Mutations in a minibinder designed against endoribonuclease YbeY

The target was endoribonuclease YbeY from Planctomycetales, a member of a bacterial enzyme family involved in ribosomal RNA maturation. The site comprised a mixed polar and hydrophobic face of its β-sheet, an exposed strand edge and the neighbouring helices. All structures and binding outcomes were computed rather than measured, and may be mistaken.

Target sequence: MTNRAVLDIEWYIDGPKIDAKIVEAANWILHRFSLDSLRVSVSLVDDATIRQQNCEQLGHDWATDVISFVIQRSGDSVDGEVIASVDTARRLAEQAGWNLEHELMLYVVHGMLHVVGLDDIEENDRIEMRQLERECLTAIGIAQADSLHERWDDVTY

Starting binder sequence: MGYFEELMARLRRKVRGESGDDREYLESAKEVVREFVKNSDNPLENIIAEQLLKRVARQAVEEGMSKDEFLERLNKIFDKREGKGDFYISNR

The 92-residue binder initially laid its third helix across the sheet and paired its C-terminal strand with the target's strand edge. Each candidate was made from the running best and compared with it. All mutations were in the binder.

L44I, in the third helix, tied with the starting design in predicted binding. Leu44 had packed against target Ile50 and Ile67 and formed a backbone hydrogen bond with Thr49. Isoleucine kept the packing and reached target Ile83, but lost the hydrogen bond. Either aliphatic side chain appeared to suit this hydrophobic patch, and Leu44 was retained.

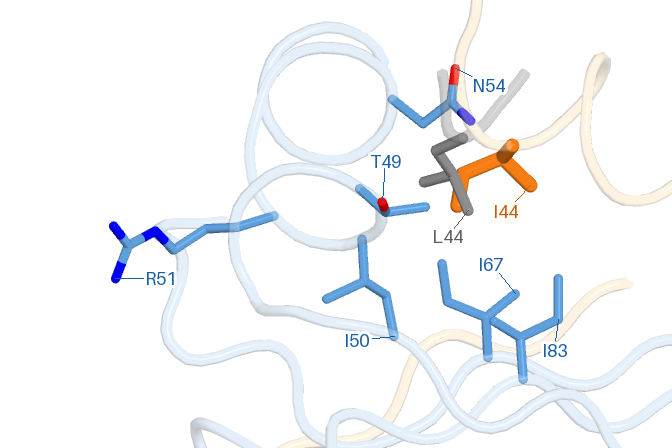
L44I beside target Thr49, Ile50, Ile67 and Ile83, with the old side chain in gray, the new one in orange and target residues in blue. Dashes in these pictures mark polar contacts in a single prediction; only those that persist from model to model count as bonds in the text.

The candidate combining L44W, Q51Y, R55Q and S90W was predicted to be less able to bind the target. It could not be placed reliably, so its contacts were unknown. In the starting design, binder Gln51 only grazed the sheet, Arg55 formed salt bridges with target Asp79 and Glu81, and Ser90 hydrogen-bonded to target His110 while pairing with the strand edge. Bulky rings at positions 44, 51 and 90 may have crowded the interface, and glutamine could not form the salt bridges. No single mutation could be blamed, and all were discarded.

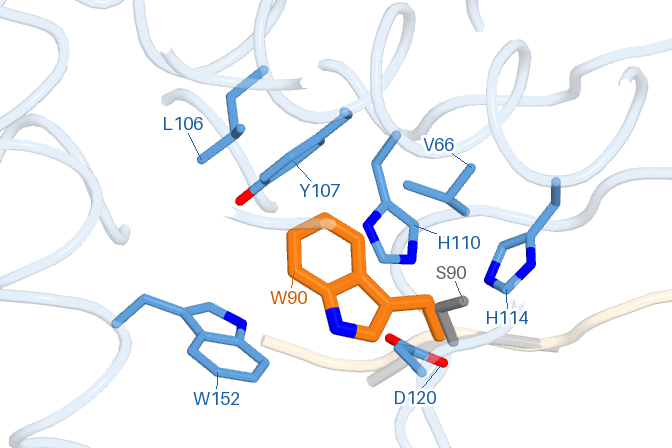
S90W with target Val66, Leu106, Tyr107, His110, His114 and Trp152.

With Q51N, in the third helix, predicted binding went up. Glutamine had made only glancing contact with the polar part of the sheet, whereas asparagine hydrogen-bonded to target Ser43. The shorter side chain probably placed its amide better for that hydroxyl. Binder Lys80 also gained packing on target Phe69 and a hydrogen bond to the Val70 backbone, while binder Ile48 and Arg55 lost contact with target Phe69 and Ile71, respectively. This candidate became the running best.

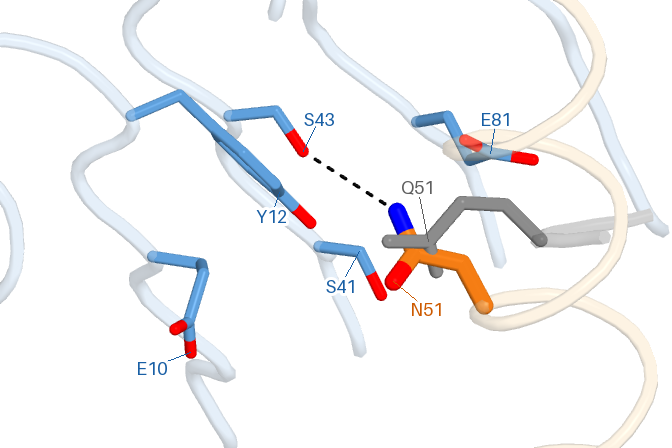
Q51N with target Glu10, Tyr12, Ser41, Ser43 and Glu81.

For E45Y, in the same helix, the computed advantage went to the running best. Glu45 had lain near the like charge of target Glu56, but the tyrosine that relieved this pairing merely brushed target Gln57. Binder Ile48 regained target Phe69, while binder Lys80 lost its new contacts, which may have contributed to the decline. Glu45 was kept.

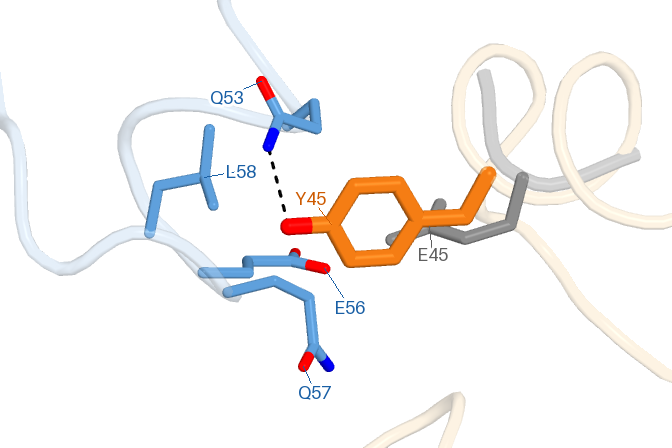
E45Y with target Gln53, Glu56, Gln57 and Leu58.

The N91D candidate, altered just beyond the binder's strand, was expected to bind less well and was rejected. Asn91 had lightly touched the target around Thr64 and Asp65, whereas aspartate packed against target Trp62. Binder Lys54 gained a salt bridge to target Glu10 and binder Ile89 gained packing on target Ile67, but the Lys80 contacts again disappeared. That loss, or the added negative charge near target Asp65, may have outweighed the gains.

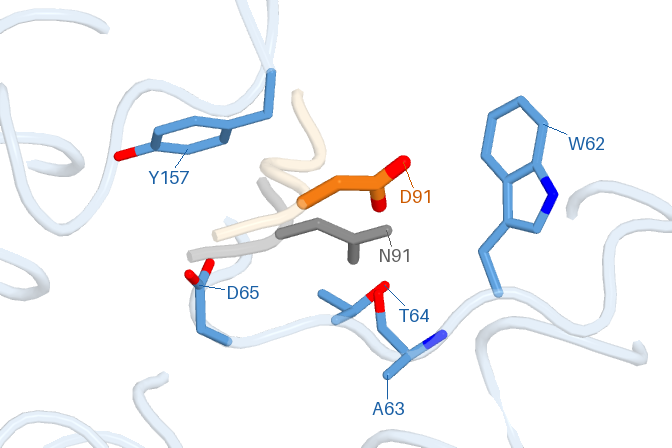
N91D with target Trp62, Ala63, Thr64, Asp65 and Tyr157.

Predicted binding stayed put with D86G, in the loop leading into the strand. In the running best, Asp86 made little contact with target Ser68 and Phe69. Glycine formed a backbone hydrogen bond with target Val70, and binder Asn91 gained a hydrogen bond to target Tyr157. The aspartate side chain seemed dispensable, but removing it brought no advantage, and it was retained.

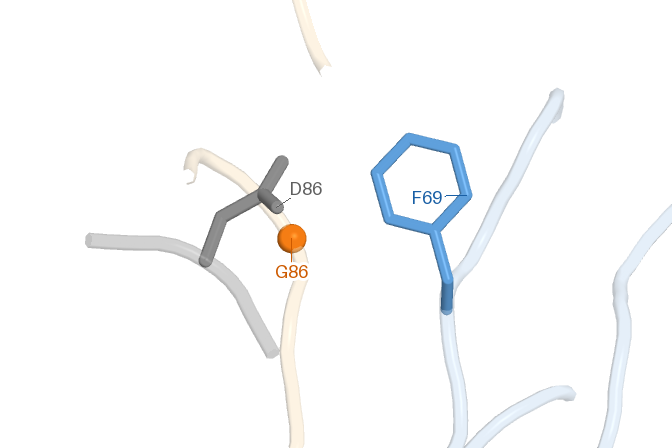
D86G beside target Phe69.

The comparison of G20D with the running best favored the running best in predicted binding. Neither residue at this loop position made steady contact with the target, and the only new contact was a hydrogen bond from binder Arg55 to the backbone of target Gly80. The contacts did not explain the result, although the loop may have depended on the flexibility of glycine. The mutation was dropped.

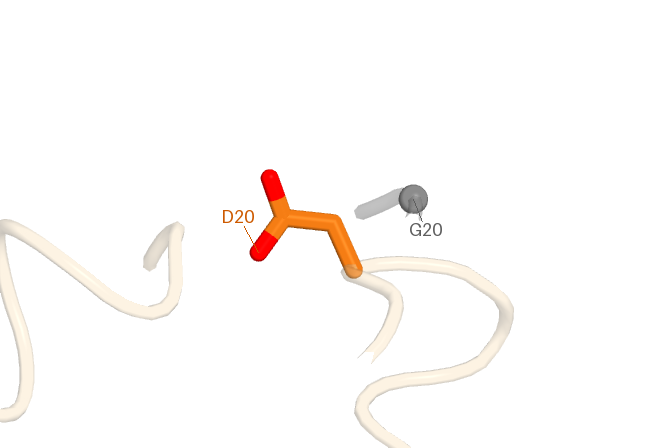
G20D, with the old binder laid onto the new pose and no target residue close enough to be drawn.

E45N was predicted to leave the binder far less able to bind the target. Asparagine removed the negative charge near target Glu56, yet no dependable model of the complex emerged. Its poor helix propensity may have mattered, but with tyrosine also unfavorable, glutamate possibly had a role that its contacts did not reveal. Glu45 again remained.

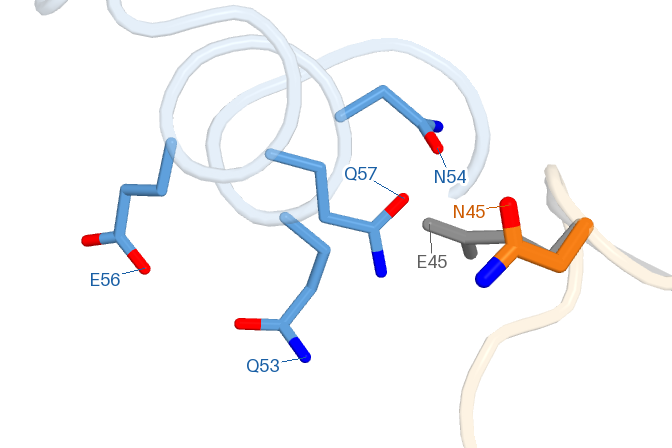
E45N with target Gln53, Asn54, Glu56 and Gln57.

With S28T, in the second helix, computed binding was essentially unchanged. Neither serine nor threonine had a persistent contact with the target, consistent with a conservative exchange away from the interface. The running best was kept.

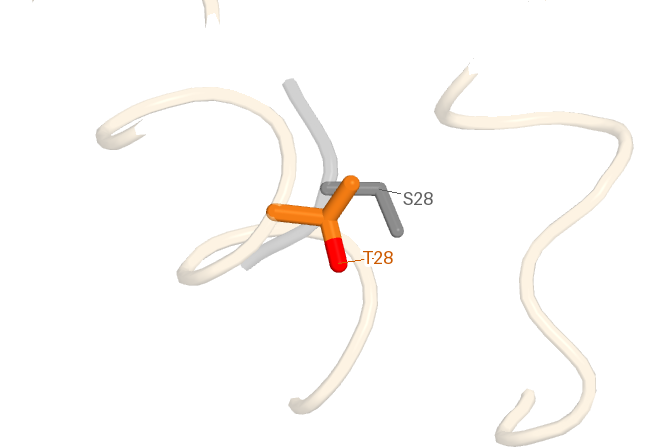
S28T, with no target residue close enough to be drawn.

Against the running best, the combination of S28T, L52I, I77V and G85E held the predicted advantage. In the third helix, Leu52 had packed on target Ile71, whereas isoleucine packed on Phe69. In the fourth, valine preserved the contact of Ile77 with target Ile71. Positions 28 and 85 had no steady target contact before or after. Binder Arg55 gained a salt bridge with target Asp8, a hydrogen bond to the Arg39 backbone and packing on Ile71. The reshaped hydrophobic side chains may have seated the helices better, but only S28T had been tested alone, so the gain could not be assigned. All four mutations were carried forward.

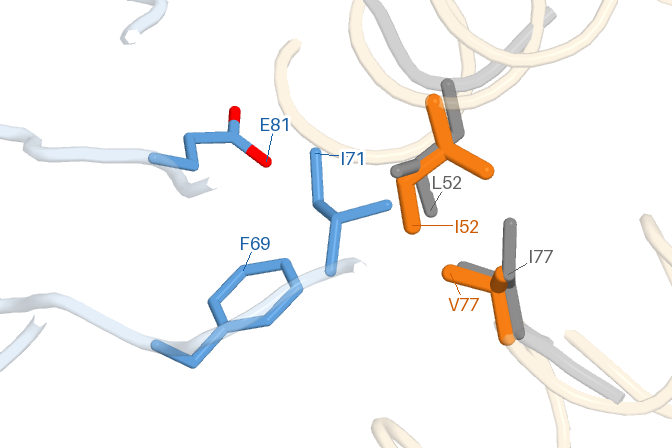
L52I and I77V with target Phe69, Ile71 and Glu81.

The Y88M candidate, altered in the strand, was predicted to bind far less well and was discarded. Like tyrosine, methionine paired through its backbone with target Ser68 and packed on His114, although binder Lys80 lost its hydrogen bond to target Val70. This modest change in contacts did not account for so large a decline. A flat, rigid ring may have fitted against the histidine better than a flexible chain.

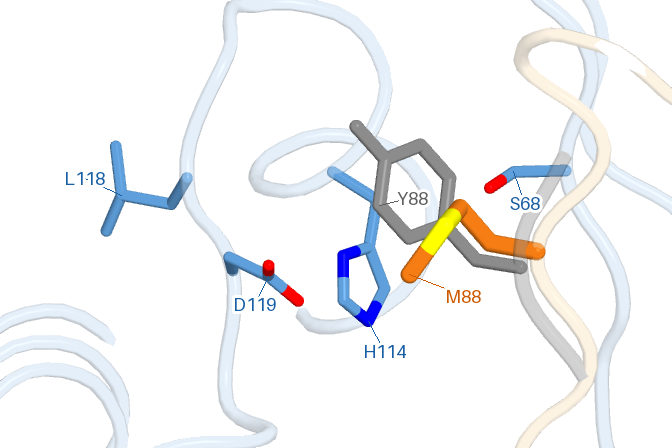
Y88M with target Ser68, His114, Leu118 and Asp119.

Predicted binding rose with F87L, also in the strand. Phenylalanine had packed on target Gln53, Ile67 and Phe69, while leucine contacted Phe69 and Tyr157. Binder Tyr88 gained packing on target Ser68, and binder Lys84 and Ile89 reached Tyr157 and Val155 at the target's C terminus. The third helix lost some contacts, including those with target Thr49 and Ile83. The smaller hydrophobic residue perhaps let the strand settle more closely, and this candidate became the running best.

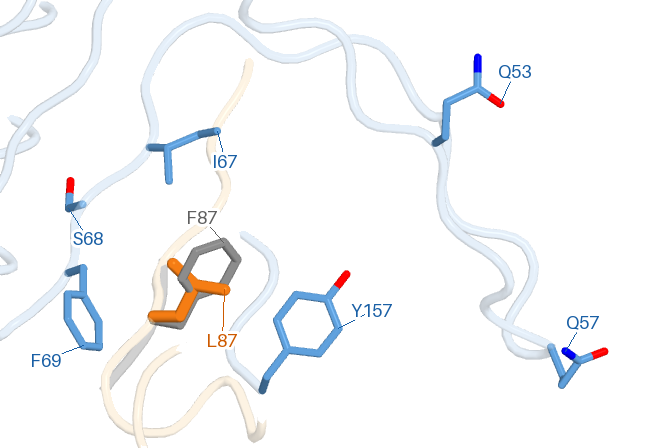
F87L with target Gln53, Gln57, Ile67, Ser68, Phe69 and Tyr157.

I48S, in the third helix, had the computed edge over the running best and was adopted. Isoleucine had scarcely touched target Glu81 and Ile83, whereas serine hydrogen-bonded to Glu81. A small hydroxyl was probably a better neighbour for this carboxylate than a hydrocarbon chain. Binder Ile47 and Ile52 gained packing on target Ile83 and Phe69, respectively. The recently acquired contacts with the target's C terminus were lost, suggesting that they were not essential.

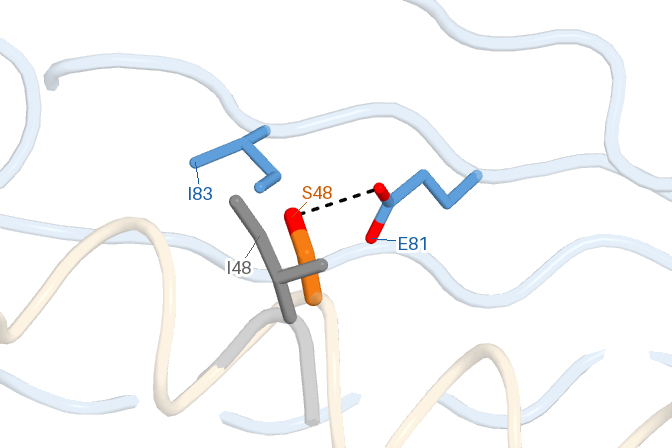
I48S with target Glu81 and Ile83.

I52E was expected to leave the binder much less able to bind, and was rejected. Ile52 had packed against target Phe69 and Ile71, while the glutamate candidate yielded no reliable binding geometry. This patch had accommodated both leucine and isoleucine, and burying a charge against it was probably costly.

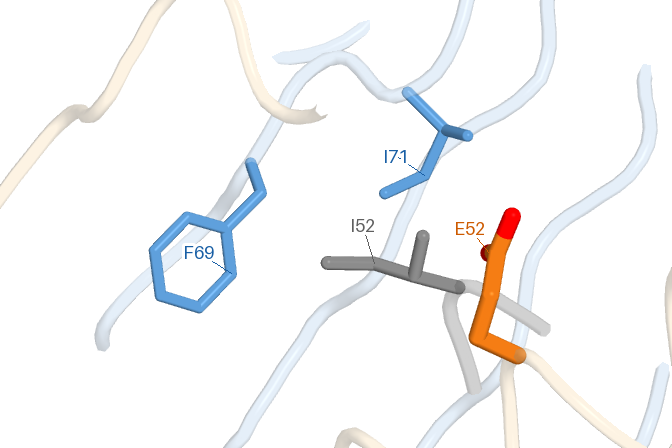
I52E with target Phe69 and Ile71.

With D86E, predicted binding held steady. By this stage Asp86 packed on target Val70 and formed a backbone hydrogen bond with it. Glutamate kept both and added a salt bridge to target Arg73. Binder Lys80 gained a hydrogen bond to the target Ile71 backbone, but binder Tyr88 and Arg92 lost packing on target Ser68 and Leu106. As with glycine, the side chain seemed to matter little, and Asp86 stayed.

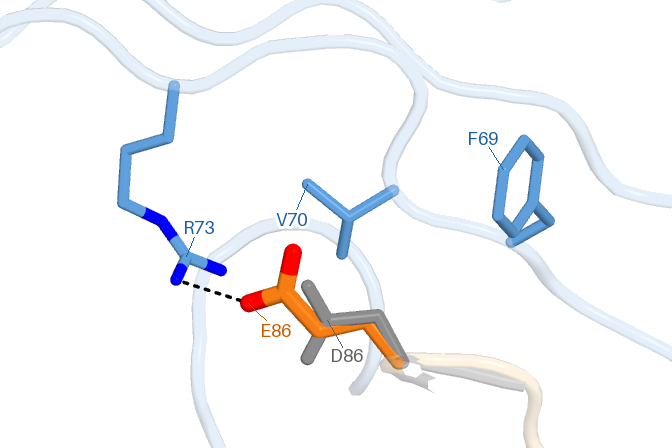
D86E with target Phe69, Val70 and Arg73.

The best design overall carried S28T, I48S, Q51N, L52I, I77V, G85E and F87L. It had a confidently modelled interface and was predicted to bind far better than the starting design.

Final binder sequence: MGYFEELMARLRRKVRGESGDDREYLETAKEVVREFVKNSDNPLENISAENILKRVARQAVEEGMSKDEFLERLNKVFDKREGKEDLYISNR

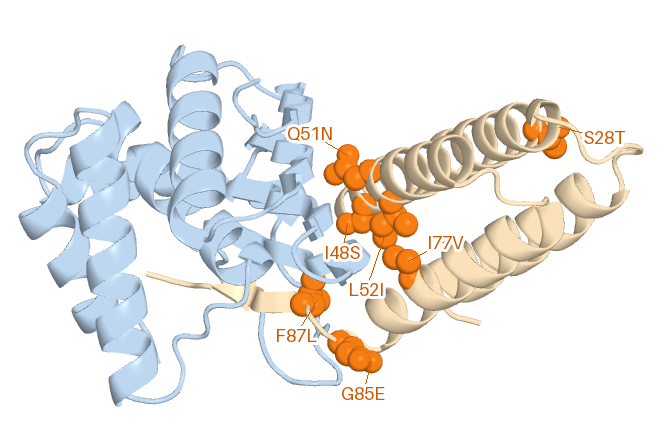
The final complex, with the target in pale blue, the binder in pale orange and side chains that differ from the start as orange spheres.

The predictions favored aliphatic side chains at binder positions 44, 52, 77 and 87, covering the patch formed by target Ile67, Phe69, Ile71 and Ile83. Beside it, they favored short hydrogen-bonding residues, with binder Ser48 and Asn51 engaging target Glu81 and Ser43. Binder Arg55 ended in a salt bridge with target Asp8, though it was never mutated alone. The binder's backbone at positions 86, 88 and 90 paired with the target edge from Asp65 to Val70, with tyrosine strongly preferred over methionine at position 88 against target His114. Positions 28 and 86 tolerated the mutations tried. The predictions argued against a negative charge at position 52, aspartate at 20 or 91, and adding several bulky rings while removing Arg55. They also favored keeping Glu45, despite the like charge nearby on the target.